The starting design was an 84-residue minibinder aimed at a TIGR02466 family protein from Alphaproteobacteria. All structures and binding effects here were computed, not measured, and may be mistaken.

Target sequence: MAPSPPHVCVVAQQWDERMQALDGVRFGNLFGSPVLDHHWPESTGLNGQLREAILVHERASPGAALTNVGGWHSETGTLGFCGQAGKALVQRIMAMTNEATARLYADHDTPVAALDWTLSVWANVSRRGAFNKMHTHPGATWSGVYYVDSGDSDPAAEGTAIHLTDPCPTRSGSFFPALTASNILFKPTPGLMILFPSYMPHTVMPHNGDGARISIAFNVRKEPFP

Starting binder: MYFVLVTFSSEESRDKFLEEVEKELPDVKKKIVFLDNLIPSVIFSDKEDQEKMERFLKRKFGIKFLSSYKDEDDEYQLFSVRIK

Predicted starting complex, target first:
């Protein structure tokens, strides 16, 4: 194995030495962002319970105004208003976070220490036309979303989706644009959980369905925070 | 609430875990809920039982990764490990 430069040894496993020409050359993809998606099995019952609790809470609470336009955003913190269904979802979030972080340490051949996390969660309800402005989550480590209800969104249209945007905007436009996506989208599918770094810019597109798009968003913060 | 969440790289590791829990902590075995085929979880009402489970896991298995979680209001405390 060719030795990695000292300051990039963490990314050395992204280099490929299989090129046939140019003896000694390395080819690599650097500065990648880890992103996970998972369709949780056995979600219909859980999602029904979450949907009911969230809609009851929406009727009783004016919500928060952060990045949401035209939608409802519960107060951040916990899913206490969801009872046991909220606890079940928190376990899914923590399992996803644990597997993603373990994989990240393994991919970088880095010994793991004990990690302490603080979790913040909230619900979103979006009806036709509601969206979230582009944003990131400063101070968090991982961010994500779990979809409870698609809101009868049109699967053929790009509306309603969450778009993750390349954090490096300067590479779009001129560098092999057919090969470089500036956005990756995920459509709201009940049971889908997406996990991405908190630095990842993301937008939730205007909802295009006749039902309520219902999601649970979360931030996972590593403690102590430097 | 005090949770213990365990993940595995294989069904063999999961089955060994289930055997060891049955032998040493049979009351805990009855409380296991699977979030996924390879993701058992247990909920305890007090921290001492969670800590007993933590000590069991550290003693019996080579821990590859561990973490703890709490929500902003300290209502959940989770110990999680990954066993290869």
């Amino acid at each position: 194995m060719a030795p990695s430069p000292p300051h990039v040894c963490v990314v050395a496993q992204q280099w490929d030495e299989r090129m046939q020409a140019l003896d000694g050359v390395r080819f690599g993809n650097l500065f990648g962002s880890p992103v996970l998606d998972h369709h949780w099995p056995e979600s219909t019952g859980l999602n029904g319970q979450l949907r009911e609790a969230i809609l009851v809470h929406e009727r009783a609470s004016p919500g928060a105004a952060l990045t949401n336009v035209g939608g409802w955003h519960s107060e951040t913190g916990t899913l206490g208003f969801c009872g046991q269904a909220g606890k079940a979802l928190v376990q899914r979030i923590m399992a996803m976070t644990n597997e993603a972080t373990a994989r990240l340490y393994a991919d970088h051949d880095t010994p793991v220490a004990a990690l302490d996390w603080t979790l913040s969660v909230w619900a979103n309800v979006s009806r036709r036309g509601a969206f979230n402005k582009m944003h990131t989550h400063p101070g968090a480590t991982w961010s994500g979303v779990y979809y409870v209800d698609s809101g009868d969104s049109d699967p053929a249209a790009e509306g309603t989706a969450i778009h993750l945007t390349d954090p490096c905007p300067t590479r779009s436009g001129s560098f092999f644009p057919a090969l470089t996506a500036s956005n990756i989208l995920f459509k709201p599918t009940p049971g889908l959980m997406i996990l991405f770094p908190s630095y990842m810019p993301h937008t939730v597109m205007p909802h295009n369905g006749d039902g309520a798009r219902i999601s649970i968003a979360f931030n996972v913060r590593k403690e102590p925070f430097p | 609430m005090y949770f213990v969440l365990v993940t595995f790289s294989s069904e063999e590791s999961r089955d060994k875990f289930l055997e060891e829990v049955e032998k040493e902590l049979p009351d805990v075995k009855k409380k296991i809920v699977f979030l996924d085929n390879l993701i058992p979880s247990v909920i305890f009402s007090d921290k001492e039982d969670q800590e007993k489970m933590e000590r069991f896991l550290k003693r019996k298995f080579g821990i590859k990764f561990l973490s703890s979680y709490k929500d902003e209001d300290d209502e959940y405390q989770l110990f999680s490990v990954r066993i290869k």

The binder's fourth strand ran alongside the target's Leu115–Leu119 strand, joined by backbone hydrogen bonds. Its sheet also covered a target helix, with binder Phe3, Leu5 and Leu78 resting among target Gln91, Met94 and Ala95. Each round mutated the working design, meaning the best binder so far.

## Round 1: Positions 1 and 70

Met1→Leu + Lys70→Arg was predicted to destabilize the complex. Met1 had rested against target Lys87, while Lys70's backbone paired with target Trp117 and Leu119. Both swaps were conservative, yet the model found no reliable placement for the variant, leaving the cause unclear.

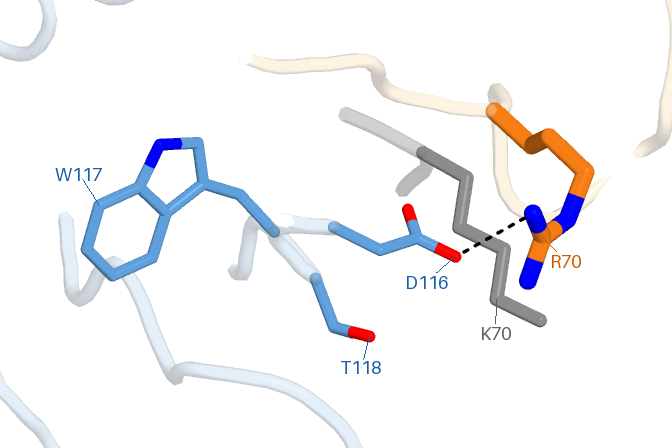
Lys70→Arg near target Asp116, Trp117 and Thr118, with the old side chain gray, the new one orange and target residues blue. Only one of the repeated predictions is pictured each time, with dashes for its possible hydrogen bonds; the text goes by what most predictions agree on, which may be fewer bonds.

## Round 2: Positions 65 and 81

Computed binding went down with Phe65→Ile + Val81→Ile. Phe65, on the pairing strand, had lain against target Asn98, Thr101, Ala102, Val112 and Leu115; Val81 only grazed target Asn98. Branched isoleucine may have fitted poorly, but the docking was too uncertain to tell.

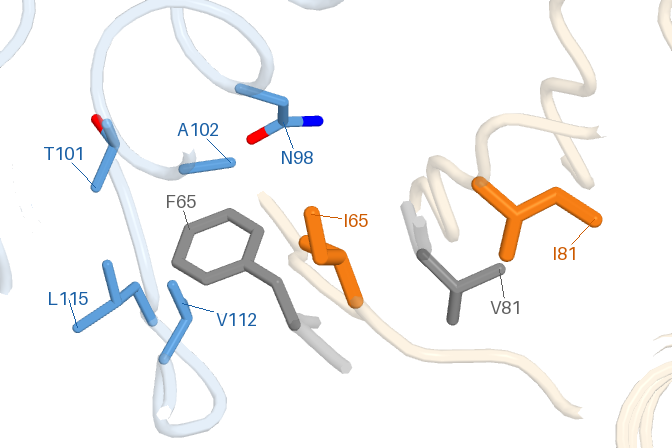
Phe65→Ile and Val81→Ile with target Asn98, Thr101, Ala102, Val112 and Leu115.

## Round 3: Positions 68 and 82

Ser68→Thr + Arg82→Phe was predicted to be deleterious. Ser68 had hydrogen-bonded to target Asp116, and Arg82 had formed a salt bridge with target Glu99. No dependable pose emerged, but phenylalanine cannot form that bridge, a plausible cost.

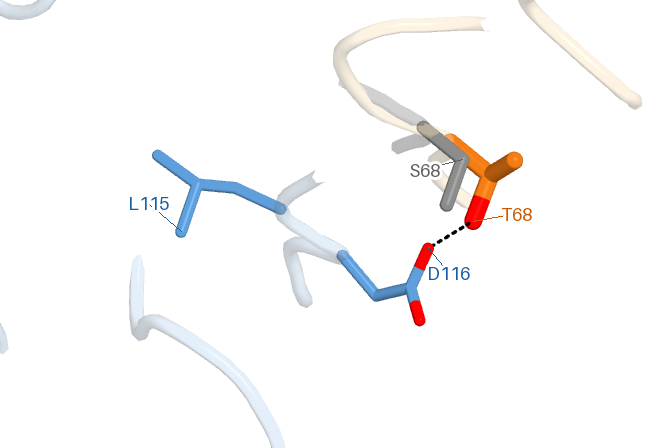
Ser68→Thr beside target Leu115 and Asp116.

## Round 4: Positions 65 and 74

Phe65→Gly + Asp74→Glu was predicted to boost binding, and became the working design. Glycine gave up the ring's packing and merely brushed target Ala114, while loop position 74 made no lasting contact either way. Binder Ser67 gained a hydrogen bond to target Leu115's backbone, replacing Leu66's, and lost one to target Asn98. Removing bulk may have let the strand resettle.

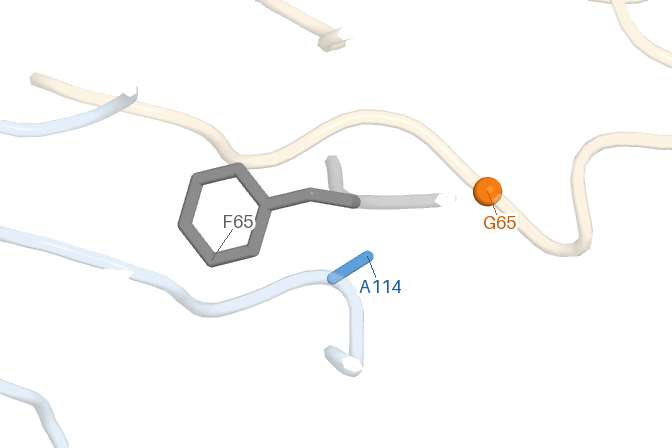
Phe65→Gly near target Ala114, with the old binder laid onto the new pose.

## Round 5: Positions 5 and 45

With Leu5→Val + Ser45→Glu, computed binding went up, and both mutations were kept. On the first strand, Leu5 had leaned on target Ala95; valine met target Gln91 instead. The shorter side chain may suit this helix face, though loop position 45, without steady contacts, could also have contributed.

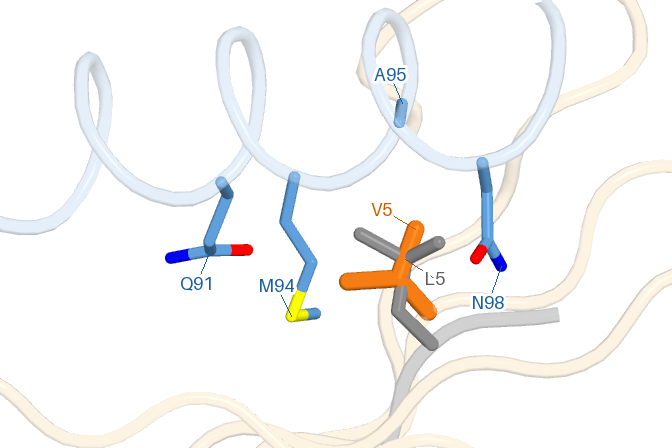
Leu5→Val facing target Gln91, Met94, Ala95 and Asn98.

## Round 6: Positions 27 and 64

Asp27→Gly + Lys64→Leu made the binder far less likely to bind, by the model. Neither loop residue Asp27 nor fourth-strand Lys64 had consistently touched the target, and the variant could not be placed reliably. Contacts do not explain this loss.

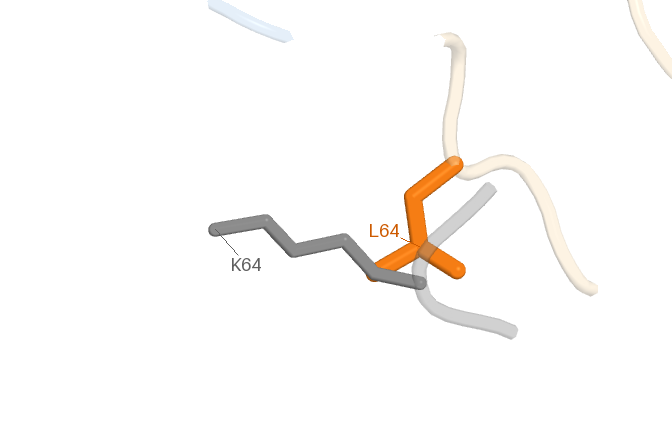
Lys64→Leu, with no target residue close enough to draw.

## Round 7: Positions 54 and 78

Glu54→Leu + Leu78→Ile was predicted to diminish binding sharply. Leu78, on the fifth strand, had pressed against target Met94, while Glu54 sat in a binder helix without steady target contact. With no trustworthy pose, either mutation could have been responsible.

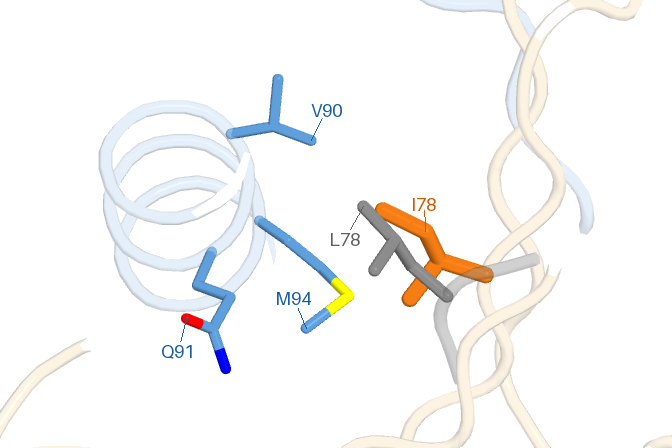
Leu78→Ile near target Val90, Gln91 and Met94.

## Round 8: Positions 36 and 69

Asp36→Thr + Tyr69→Phe was predicted to destabilize the complex. Threonine kept Asp36's contact with target Pro41 and added Trp40. Phenylalanine still nestled against target Met94, Thr97 and Trp117, but lost tyrosine's contact with Val220 and its hydrogen bond to Met94's backbone. The missing hydroxyl may have mattered.

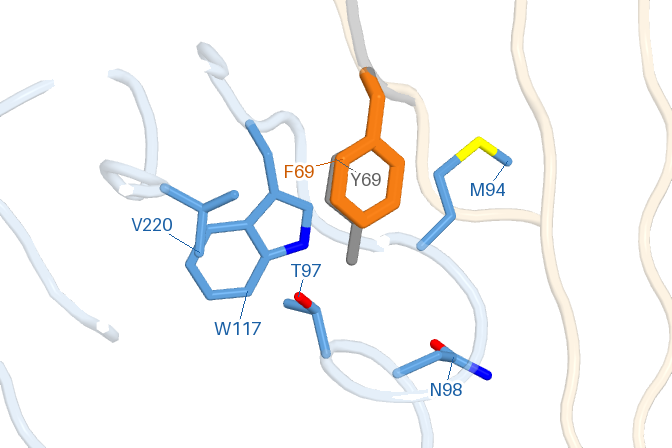
Tyr69→Phe among target Met94, Thr97, Asn98, Trp117 and Val220.

## Round 9: Positions 63 and 78

Ile63→Val + Leu78→Ile was predicted to be beneficial, and was carried forward. Contacts offered no reason: loop position 63 stayed off the target, position 78 lost target Met94, and binder Ser80 lost its hydrogen bond to target Asn98. Since Ile78 was tolerated here, Glu54→Leu became the likelier cause of round 7's drop.

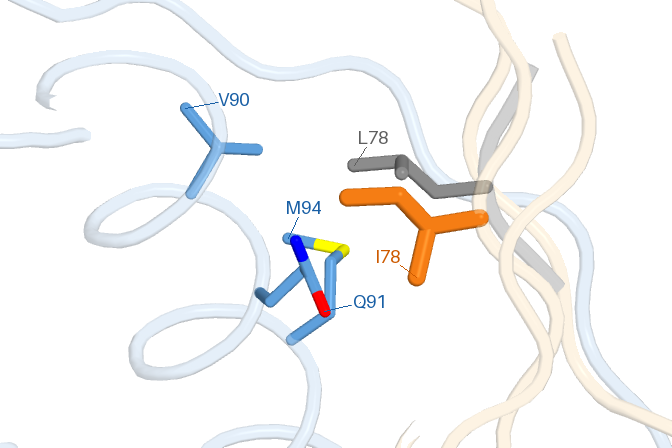
Leu78→Ile with target Val90, Gln91 and Met94.

## Round 10: Positions 46 and 73

Computed binding fell steeply with Asp46→Glu + Asp73→Glu. Of these loop residues, only Asp73 had steadily touched the target, at Thr78. Both mutations preserved charge while adding length, and the unresolved docking left the drop unexplained.

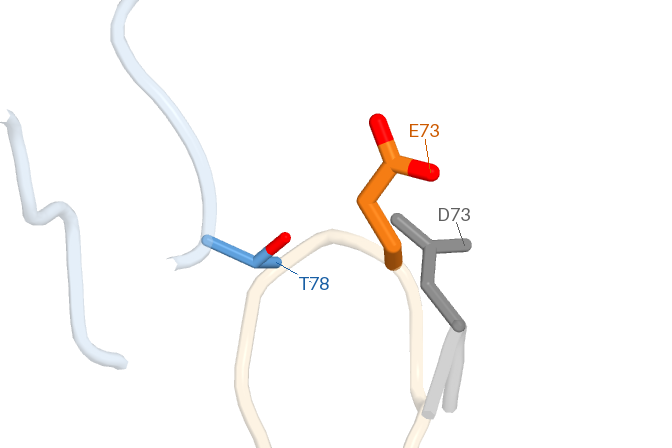
Asp73→Glu near target Thr78, with the variant laid onto the earlier design's pose.

## Round 11: Positions 65 and 66

Gly65→Ala + Leu66→Pro was predicted to be strongly deleterious. Both original residues had lightly touched target Ala114, and the variant had no convincing placement. Proline lacks a backbone NH and disrupts strands, so it may have spoiled the pairing edge, although alanine's added bulk could also have hurt.

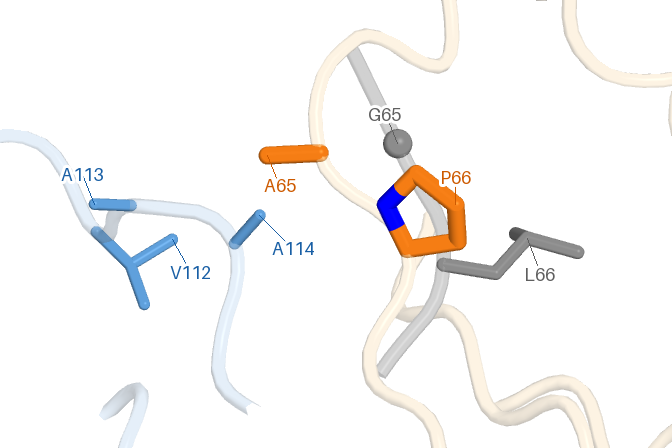
Gly65→Ala and Leu66→Pro alongside target Val112, Ala113 and Ala114.

## Round 12: Positions 70 and 74

Lys70→Tyr + Glu74→Met was predicted to diminish binding. Tyrosine lost lysine's faint contact with target Trp117. Methionine settled against target Gly80 and Lys87, and binder Ser67 regained its hydrogen bond to target Asn98. Perhaps these gains did not offset losing glutamate's negative charge near target Lys87, which it had grazed.

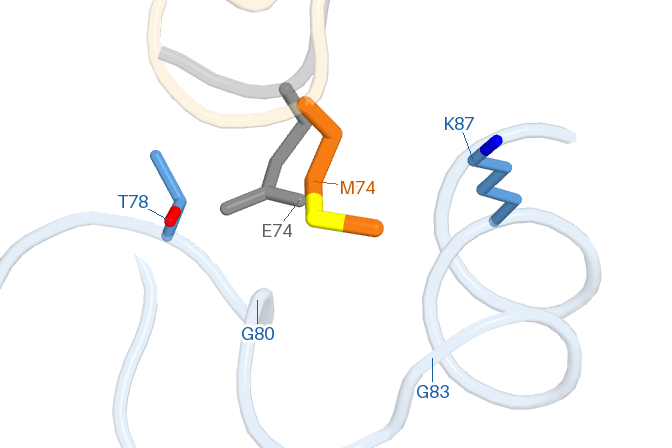
Glu74→Met near target Thr78, Gly80, Gly83 and Lys87.

## Round 13: Positions 81 and 84

Val81→Tyr + Lys84→Ala was predicted to stabilize the complex greatly, and became the working design. Tyrosine, like valine, only skimmed target Asn98, and terminal position 84 stayed clear, so the effect seemed indirect. The backbones of binder Gly65 and Leu66 gained hydrogen bonds to target Asn98, and Leu66 settled onto target Ala114. Meanwhile binder Ser67 released target Leu115, and binder Tyr69 stopped packing against target Trp117.

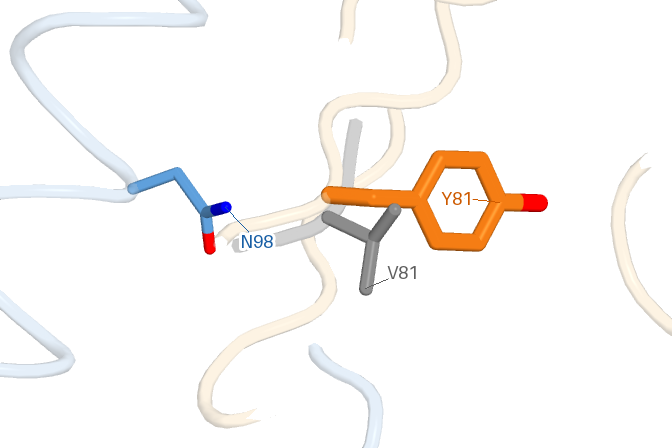
Val81→Tyr beside target Asn98.

## Round 14: Positions 23 and 81

Lys23→Arg + Tyr81→Val left the binder much less likely to bind, by the model. Helix position 23 remained off the target, and position 81 still grazed target Asn98, but the binder shifted. Its Gly65 lost the Asn98 hydrogen bond, and its Asp36 traded target His38 and Trp40 for a salt bridge with target Arg92. This suggested that Tyr81 supported the previous pose, though Arg23 clouded the comparison.

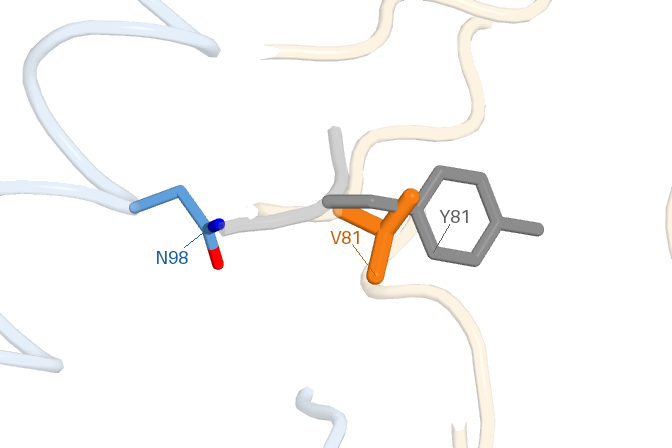
Tyr81→Val beside target Asn98.

## Round 15: Positions 71 and 76

Computed binding dropped heavily with Asp71→Gly + Tyr76→Asp. Glycine lost a light contact with target Thr78. Aspartate hardly reached target Lys87, where tyrosine had packed, so opposite charge apparently could not replace the ring. Binder Ile39 gained target Ala95, but the backbones of binder Gly65 and Ser67 lost their bonds to target Asn98.

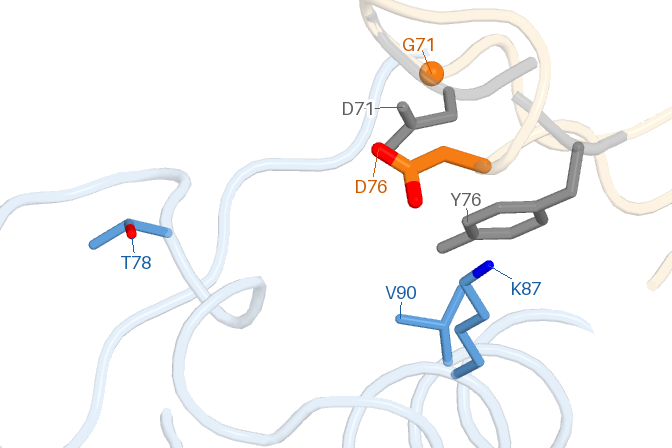
Tyr76→Asp and Asp71→Gly near target Thr78, Lys87 and Val90.

## What the predictions favor

The best design came from round 13, with a confidently modelled interface and predicted binding far above the start. It carried Leu5→Val + Ser45→Glu + Ile63→Val + Phe65→Gly + Asp74→Glu + Leu78→Ile + Val81→Tyr + Lys84→Ala.

Final binder: MYFVVVTFSSEESRDKFLEEVEKELPDVKKKIVFLDNLIPSVIFEDKEDQEKMERFLKRKFGVKGLSSYKDEDEEYQIFSYRIA

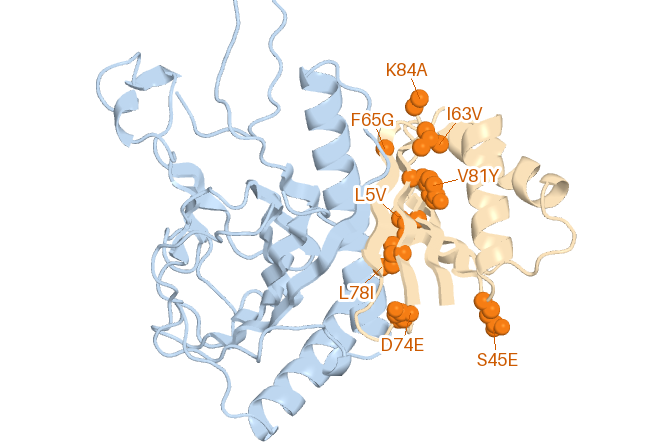
The final complex, with the target pale blue, the binder pale orange and side chains that differ from the start as orange spheres.

Mutations came in pairs, so individual preferences remain inferences. The predictions favor a binder strand that pairs with target Leu115 and Trp117 through Leu66 and Ser68. They also favor hydrogen bonds around target Asn98, supplied by the binder's backbone at 65–67 and by Ser67 and Ser80. Glycine suited binder position 65, and tyrosine at 81 seemed to help indirectly.

Against the target helix, the model favors hydrophobic binder residues at 3, 5 and 78, Tyr69 on target Met94, Tyr76 on target Lys87, and Arg82 opposite target Glu99. Binder Leu35, Asp36 and Ile39 cover target Trp40, while binder Ser41 hydrogen-bonds to target Gln91.

The predictions argue against proline in the pairing strand, removing the binder's Tyr69 hydroxyl, Tyr76 ring or Arg82 charge, and assuming that residues away from the interface can be changed freely.